# Swapping side chains in a minibinder against an alanine acetyltransferase

The site on this alanine acetyltransferase from Alphaproteobacteria posed a problem of mixed chemistry. Aromatic and aliphatic side chains lay among acids, bases and exposed backbone, so a binder had to cover greasy surface while finding partners for the polar groups it buried.

Target sequence: MIARQLTLEDCQAVADLETQLFDGRFDAADLRALLGKPAFYGAVLPAADKPTTIHAYCLAYITSMQADIIAIGTDKTKQGRGFGRIILQHLIDVTEQQNVAEITLEVAADNMPARRLYDSCGFHVSGVRKNYYYRGENRCDAVIMVRQCDSAFP

Starting 70-residue minibinder: MEPLDEYVVTFPSADDGRPLTIVVYRYEDDDGPYFLAYLYDDDGRERDTYEVDARYGRAYAIARVLLLDD

Structure prediction before any mutation:
Amino acid sequence: MIARQLTLEDCQAVADLETQLFDGRFDAADLRALLGKPAFYGAVLPAADKPTTIHAYCLAYITSMQADIIAIGTDKTKQGRGFGRIILQHLIDVTEQQNVAEITLEVAADNMPARRLYDSCGFHVSGVRKNYYYRGENRCDAVIMVRQCDSAFP
Amino acid sequence: MEPLDEYVVTFPSADDGRPLTIVVYRYEDDDGPYFLAYLYDDDGRERDTYEVDARYGRAYAIARVLLLDD
Repeated sequence: MIARQLTLEDCQAVADLETQLFDGRFDAADLRALLGKPAFYGAVLPAADKPTTIHAYCLAYITSMQADIIAIGTDKTKQGRGFGRIILQHLIDVTEQQNVAEITLEVAADNMPARRLYDSCGFHVSGVRKNYYYRGENRCDAVIMVRQCDSAFP
Repeated sequence: MEPLDEYVVTFPSADDGRPLTIVVYRYEDDDGPYFLAYLYDDDGRERDTYEVDARYGRAYAIARVLLLDD
């Protein structure tokens, strides 16, 4: 299983996962349009034996100075198997190849599994945003996490 | 009214590659939080203003602005 850049042909499969995980924030047409925008970067983790099956994906912006993670998602039936780490590491590798200074993300304060993953990949908390997300009619805080790019050359 | 948060990001424009700046402000009123996103060209002229859903955070809001800016 090797992560690769998201293509036009992946957009429907990623949109299906967006529906499964986030109630369809982006549909396939949205994703196709975003692939044409500067700085937008998507990646997928296809199944090794069935490349049209997508286990995980990420969506991000990568500029010359920083990257922002929009989403990292793993198929609900495939969670807990390290696929989120694989796709996150892929994005980290891409940003390092482009000499990006840092990667930023926002995550629900109580999403401890995601926060532990990010921490294990070198992200640290840089801020808190109170009552940032909706959760039904209730609100929850967001934590801002940042990873500094390794600027040392081998 | 003072914004609760401000985020600024600059992208190359899809049209001509010149810098395009998105400024996202988070506000809150009696109906809850919302974003106002301002789109500026490289000489500081405002091109557009959008009200964007606050449900999914500012990275999503920026994606919606990029989709609306053709």

The starting binder laid its helix across target F26, L34, Y61 and I70, while its strands and loops reached target P38, R129, Y132 and Y134. Each mutant was made from the best design so far, the baseline, and compared with it. All structures, and every gain, loss or neutral effect, were estimated by computation rather than measured.

## R26Y and L66D

This mutant, with R26Y in the binder's second strand and L66D in its helix, far outperformed the starting design in silico and became the baseline. Binder R26 had packed against target Y132; the tyrosine covered both Y132 and R129, plausibly removing repulsion between arginines. Binder D66 kept the leucine's backbone hydrogen bond to target K37 and its packing on Y61, adding side-chain contact with K37 and a hydrogen bond to Y61. A carboxylate suits a spot between a lysine and a phenolic hydroxyl.

Elsewhere, binder Y7 and V8 engaged target Q66, and Y7 also reached D68. Binder F11, P12 and E28 lost their respective contacts with target Y61, P38 and R139. The gain could not be assigned to either swap alone.

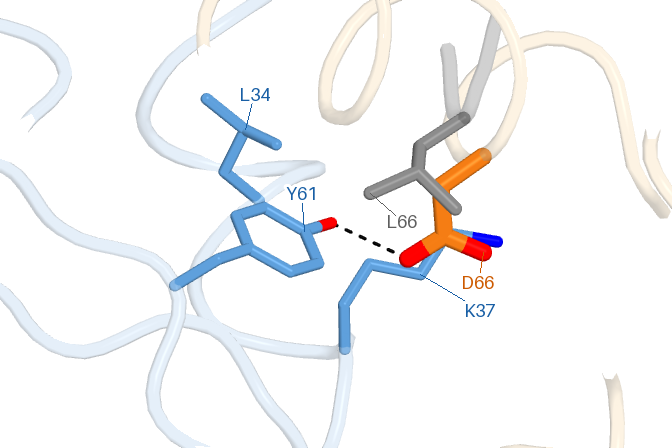
Binder L66D beside target L34, K37 and Y61, with the old side chain in gray, the new one in orange and target residues in blue. Only one of the repeated predictions is pictured each time, with dashes for its possible hydrogen bonds; only those that persist from model to model count as bonds in the text.

## A59V

Predicted binding was far weaker with A59V, and the baseline stood. This helix alanine had nestled against target D68 and I70, whereas the valine mutant could not be placed reliably on the target. There was probably little room beyond a methyl group, and β-branching is also unfavorable in a helix.

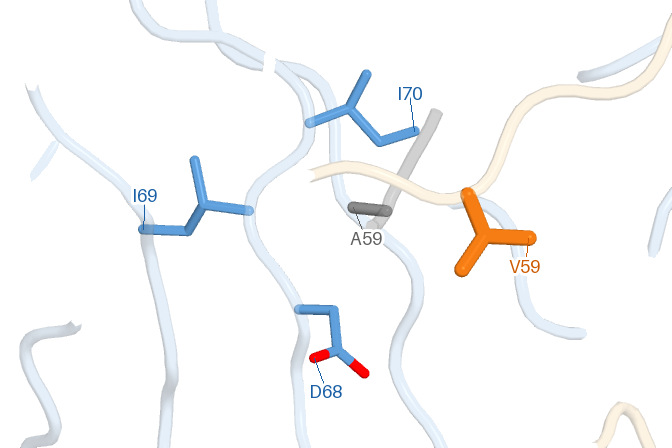
Binder A59V laid onto the earlier design's pose, with target D68, I69 and I70.

## R55Q

The loop swap R55Q was predicted to be advantageous and was carried forward. Arginine and glutamine both packed against target Y133 and Y134, so the contacts did not explain the gain. Possibly a shorter, neutral side chain was better suited to a region that also held target R139.

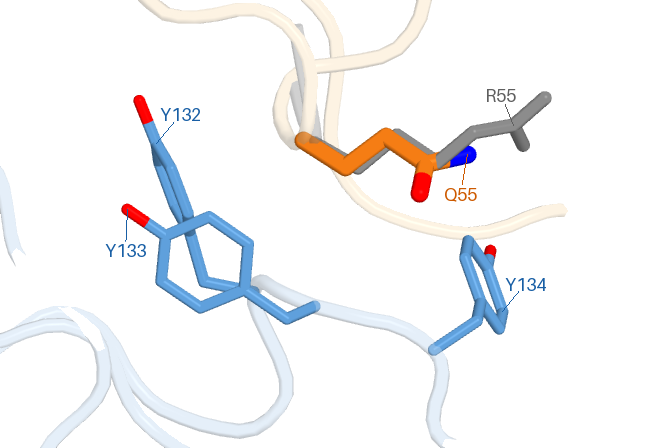
Binder R55Q beside target Y132, Y133 and Y134.

## A63M

The A63M mutant underperformed in silico and was set aside. In the binder's helix, A63 had sat against target F26 and Y61. Methionine kept Y61 and reached L34 and I70, but F26 lost contact with this position and with binder Y60 and R64. Although binder P12 regained target P38, the longer side chain seemed to have disturbed the helix's fit around F26.

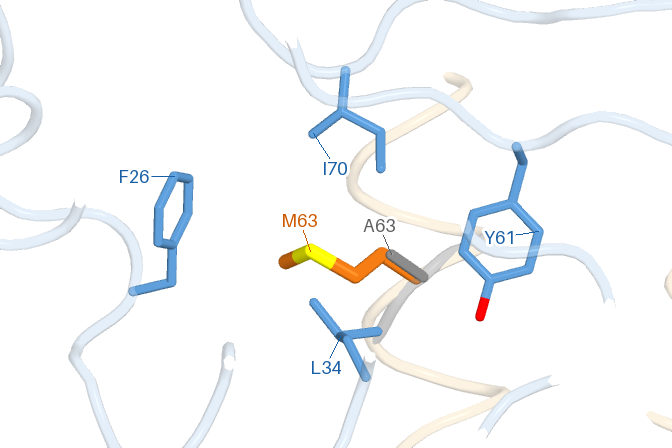
Binder A63M among target F26, L34, Y61 and I70.

## F11M

In the first strand, F11M was expected to enhance affinity, and it joined the baseline. The phenylalanine had been touching target A39 and T63. Methionine held both and recovered target Y61, while neighboring binder P12 again met target P38. A flexible hydrophobic chain probably followed this surface better than a rigid ring.

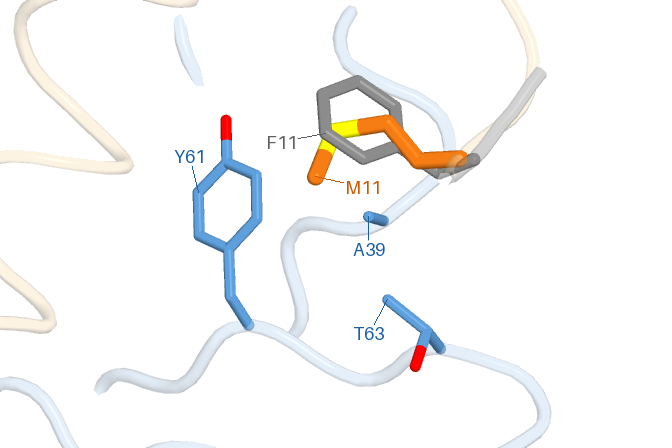
Binder F11M with target A39, Y61 and T63.

## R58N

R58N was predicted to be severely damaging and was discarded. From the helix, binder R58 had formed a salt bridge with target D68 and a backbone hydrogen bond to E106. Asparagine preserved only the backbone bond, and binder R64 also lost its hold on target R25 and F26. This acidic patch appeared to need a long, positively charged partner.

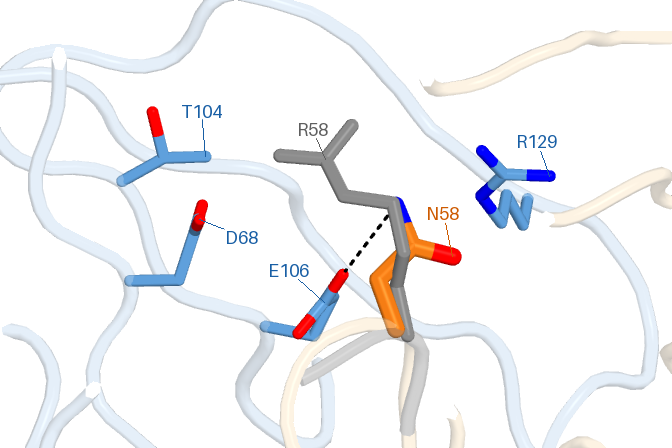
Binder R58N near target D68, T104, E106 and R129.

## A59E and I62K

Together, the helix swaps A59E and I62K were expected to reduce affinity sharply, leaving the baseline unchanged. Binder A59 had contacted target D68 and I70, and I62 had rested on target Y61; the mutant had no dependable binding pose. Glutamate would bring bulk and like charge up to D68, while lysine would put a charge at a hydrophobic contact. Either could have been responsible.

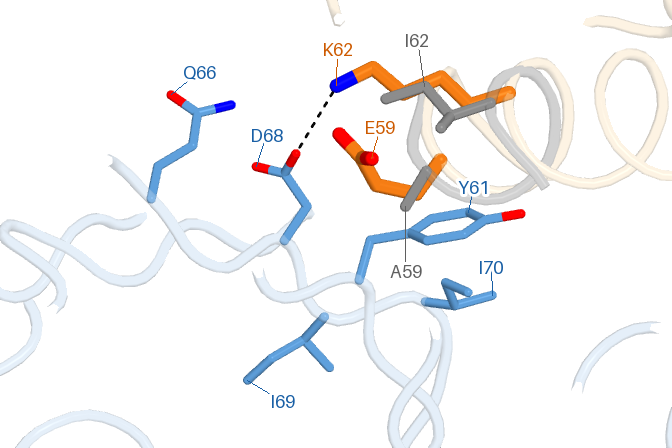
Binder A59E and I62K with target Y61, Q66, D68, I69 and I70.

## D53I

D53I, in the fourth strand, was predicted to be tolerated but offered no clear advantage, so it was not kept. The aspartate had hydrogen-bonded to target Y134, whereas isoleucine made no persistent target contact. Binder Q55 picked up a hydrogen bond to the Y134 backbone, perhaps in compensation, and binder A63 lost target F26. The aspartate's bond looked dispensable.

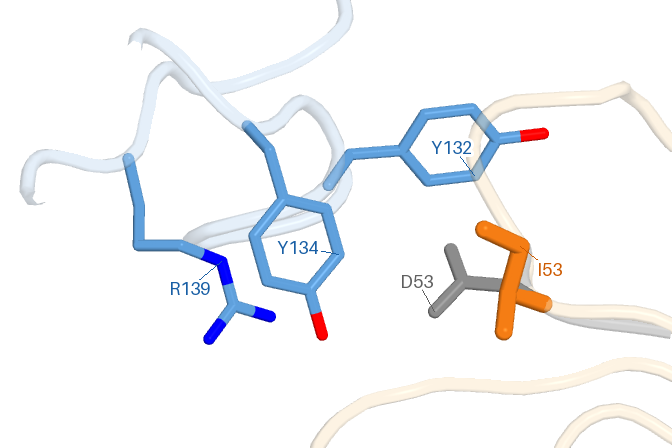
Binder D53I near target Y132, Y134 and R139.

## Y60G and A63S

The mutant combining Y60G and A63S in the helix underperformed badly in silico and was dropped. Binder Y60 had packed on target R25 and F26 and hydrogen-bonded to the R25 backbone, while A63 had touched target F26 and Y61. No convincing pose remained. Glycine removed the ring and probably loosened the helix, and serine put a hydroxyl against aromatic surface, but their effects could not be separated.

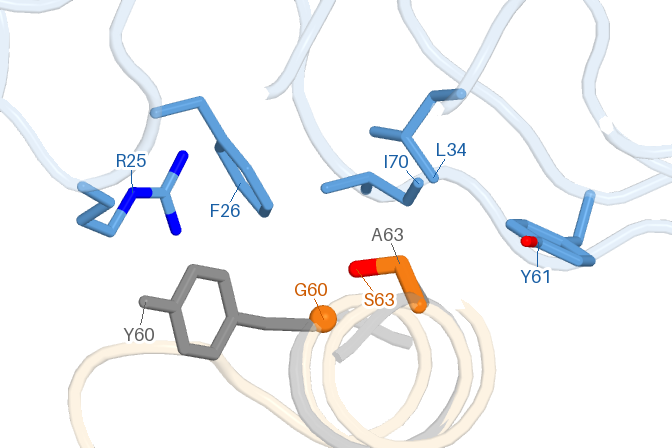
Binder Y60G and A63S with target R25, F26, L34, Y61 and I70.

## L67A

With L67A, near the end of the helix, predicted binding was weaker, so the leucine stayed. It had covered target A33 and L34, while alanine only grazed L34 and K37. Binder A63 also lost target F26. This hydrophobic patch apparently needed a side chain long enough to reach it.

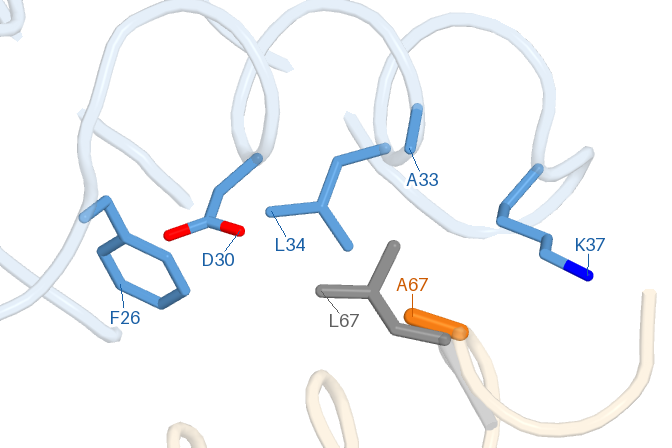
Binder L67A near target F26, D30, A33, L34 and K37.

## A54T

The loop swap A54T was predicted to be highly damaging and was not adopted. Like alanine, threonine packed on target Y132 and formed a hydrogen bond there, and binder Q55 gained one to the target Y134 backbone. The losses were distant: binder M11, A14 and D69 parted from target T63, P38 and K37, respectively. Local contacts offered little explanation, though the branched side chain may have shifted the whole binder.

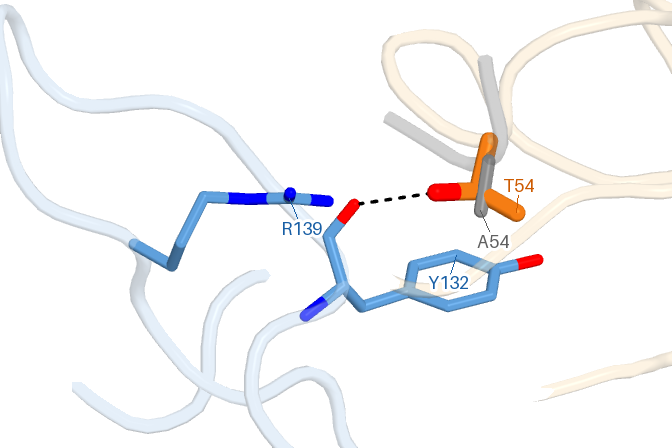
Binder A54T with target Y132 and R139.

## D5E and Y7H

Predicted binding was essentially unchanged by D5E and Y7H in the first strand, and the baseline was retained. Glutamate kept the aspartate's salt bridge to target R129 and added packing there, as did binder F35. Histidine kept a hydrogen bond to target D68 but gave up the tyrosine's packing on it and its interactions with Q66. Both swaps may have been harmless, or their effects may have cancelled.

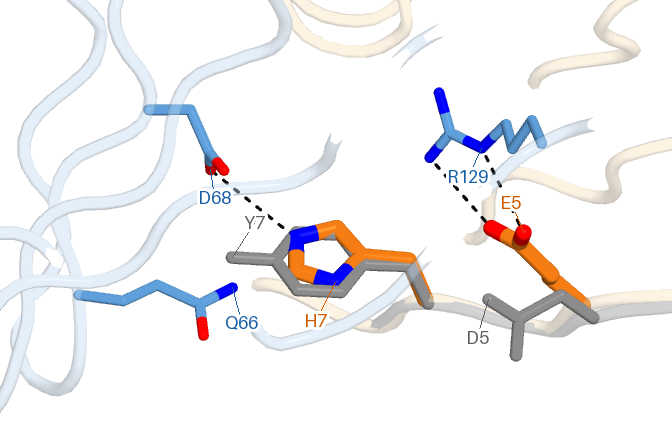
Binder D5E and Y7H with target Q66, D68 and R129.

## R64Y

A large drop in affinity was expected from the helix swap R64Y, which was rejected. Binder R64 had hydrogen-bonded to the target R25 backbone, packed on F26 and formed a salt bridge with D30. Tyrosine held none of these. Binder F35 gained target R129, but binder M11, A14 and Q55 lost target T63, P38 and Y133, respectively. Arginine's combination of reach, charge and hydrogen-bond donors seemed hard to replace.

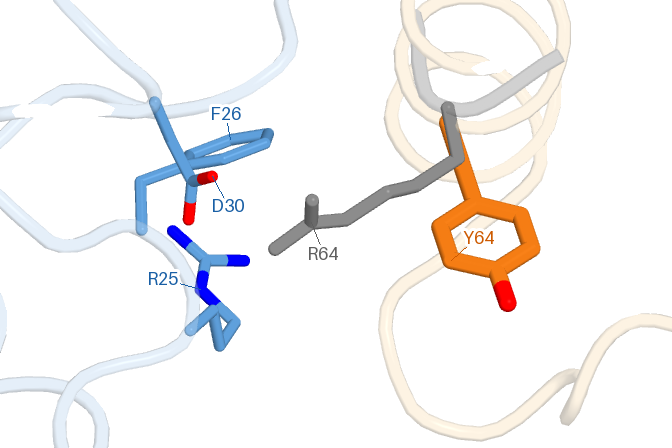
Binder R64Y near target R25, F26 and D30.

## S13T

The first-strand mutant S13T underperformed in silico and was not carried forward. Serine had only brushed target P38, and threonine had no lasting contact. Binder P12 gained target A39, while binder M11 lost target T63 and binder A14 lost P38. The cost was probably indirect, with the extra methyl repositioning this stretch of the binder.

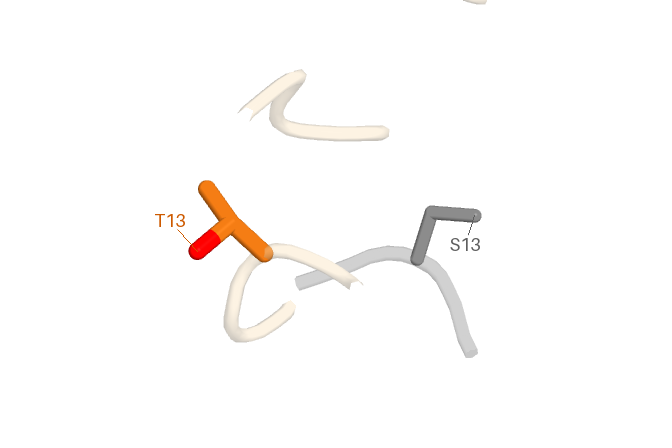
Binder S13T, with the old binder laid onto the new pose and no target residue close enough to be drawn.

## D5S

D5S was predicted to be neutral, so the baseline kept its aspartate. In the first strand, the salt bridge to target R129 gave way to a hydrogen bond from serine. Considering the earlier glutamate too, a polar partner appeared sufficient here, with or without charge.

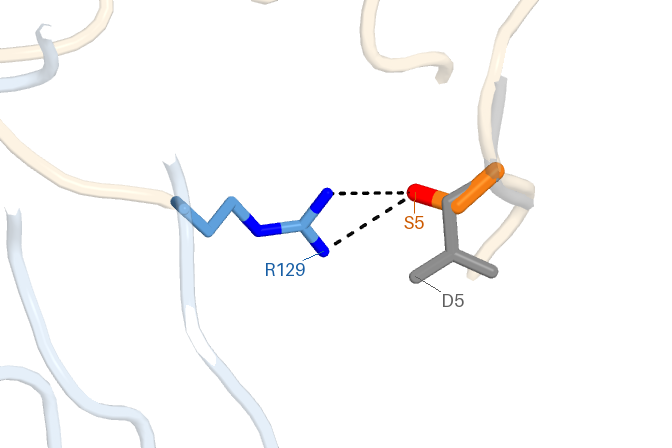
Binder D5S beside target R129.

## R58I and A63R

Predicted binding fell steeply with R58I and A63R in the helix, and neither was kept. Binder R58 had engaged target D68 and E106, and A63 had fitted against target F26 and Y61; the mutant found no trustworthy pose. Isoleucine could not supply the salt bridge, and arginine brought bulk and charge to a snug aromatic site. Both concerns agreed with the earlier single swaps, though neither change was isolated here.

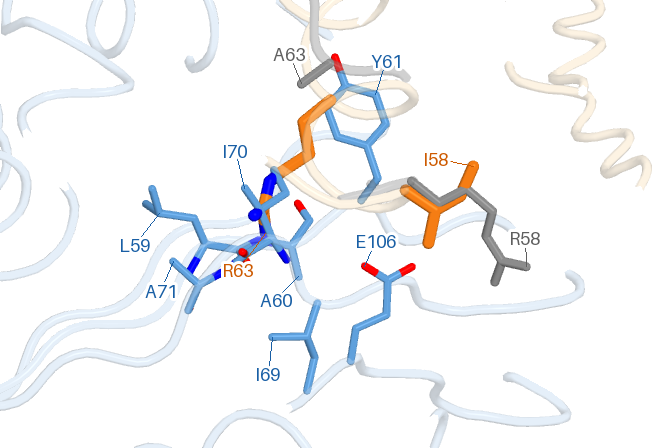
Binder R58I and A63R laid onto the earlier design's pose, with target L59, A60, Y61, I69, I70, A71 and E106.

## M11G and Q55R

Pairing M11G in the first strand with Q55R in the loop was predicted to be very damaging, and the baseline held. Glycine abandoned the methionine's packing on target A39, Y61 and T63, only skimming M65. The restored arginine made scant contact with target Y133 and Y134, where glutamine had packed. Binder V9, A14 and A54 also lost interactions with target Q66, P38 and Y132, respectively, although binder L67 reached target D30. Arginine at 55 had already been less favorable, and stripping the side chain at 11 probably added to the cost.

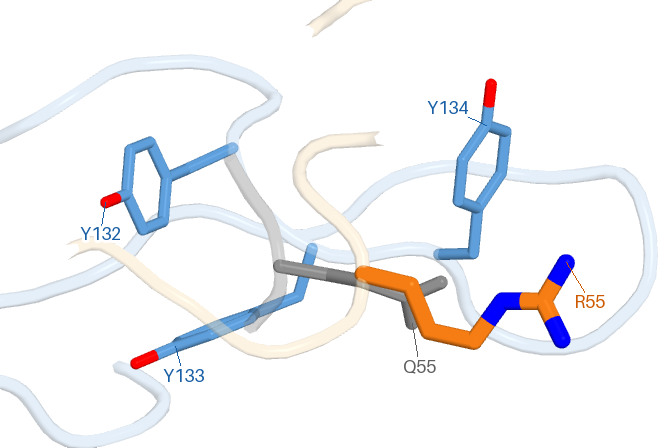
Binder Q55R beside target Y132, Y133 and Y134.

## The resulting design

The best design carried F11M, R26Y, R55Q and L66D. It far outperformed the start in silico, and its interface was predicted with confidence.

Final sequence: MEPLDEYVVTMPSADDGRPLTIVVYYYEDDDGPYFLAYLYDDDGRERDTYEVDAQYGRAYAIARVDLLDD

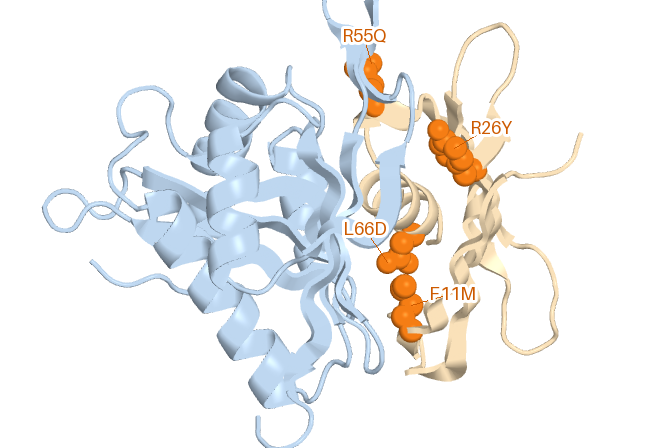
The final complex, with the target in pale blue, the binder in pale orange and side chains that differ from the start as orange spheres.

## What the predictions favored

The binder's helix appeared to carry the interface. The predictions favored arginine at 58 for target D68 and at 64 for target D30 and the R25 backbone. They preferred alanine at 59 and 63, close against target I70, F26 and Y61, and leucine at 67 over target A33 and L34. Binder Y60 and I62 supplied further packing, though neither was changed alone. Binder D66, beside target K37 and Y61, and binder Y26, over target R129 and Y132, were favored as a pair.

Outside the helix, the preferences were flexible methionine at binder position 11 against target A39, Y61 and T63, and neutral glutamine at 55 along target Y133 and Y134. Binder positions 5 and 53 were more forgiving. The predictions argued against losing either interface arginine in the helix, trimming hydrophobic contacts, or enlarging the small binder residues at 13, 54, 59 and 63, even by a methyl group.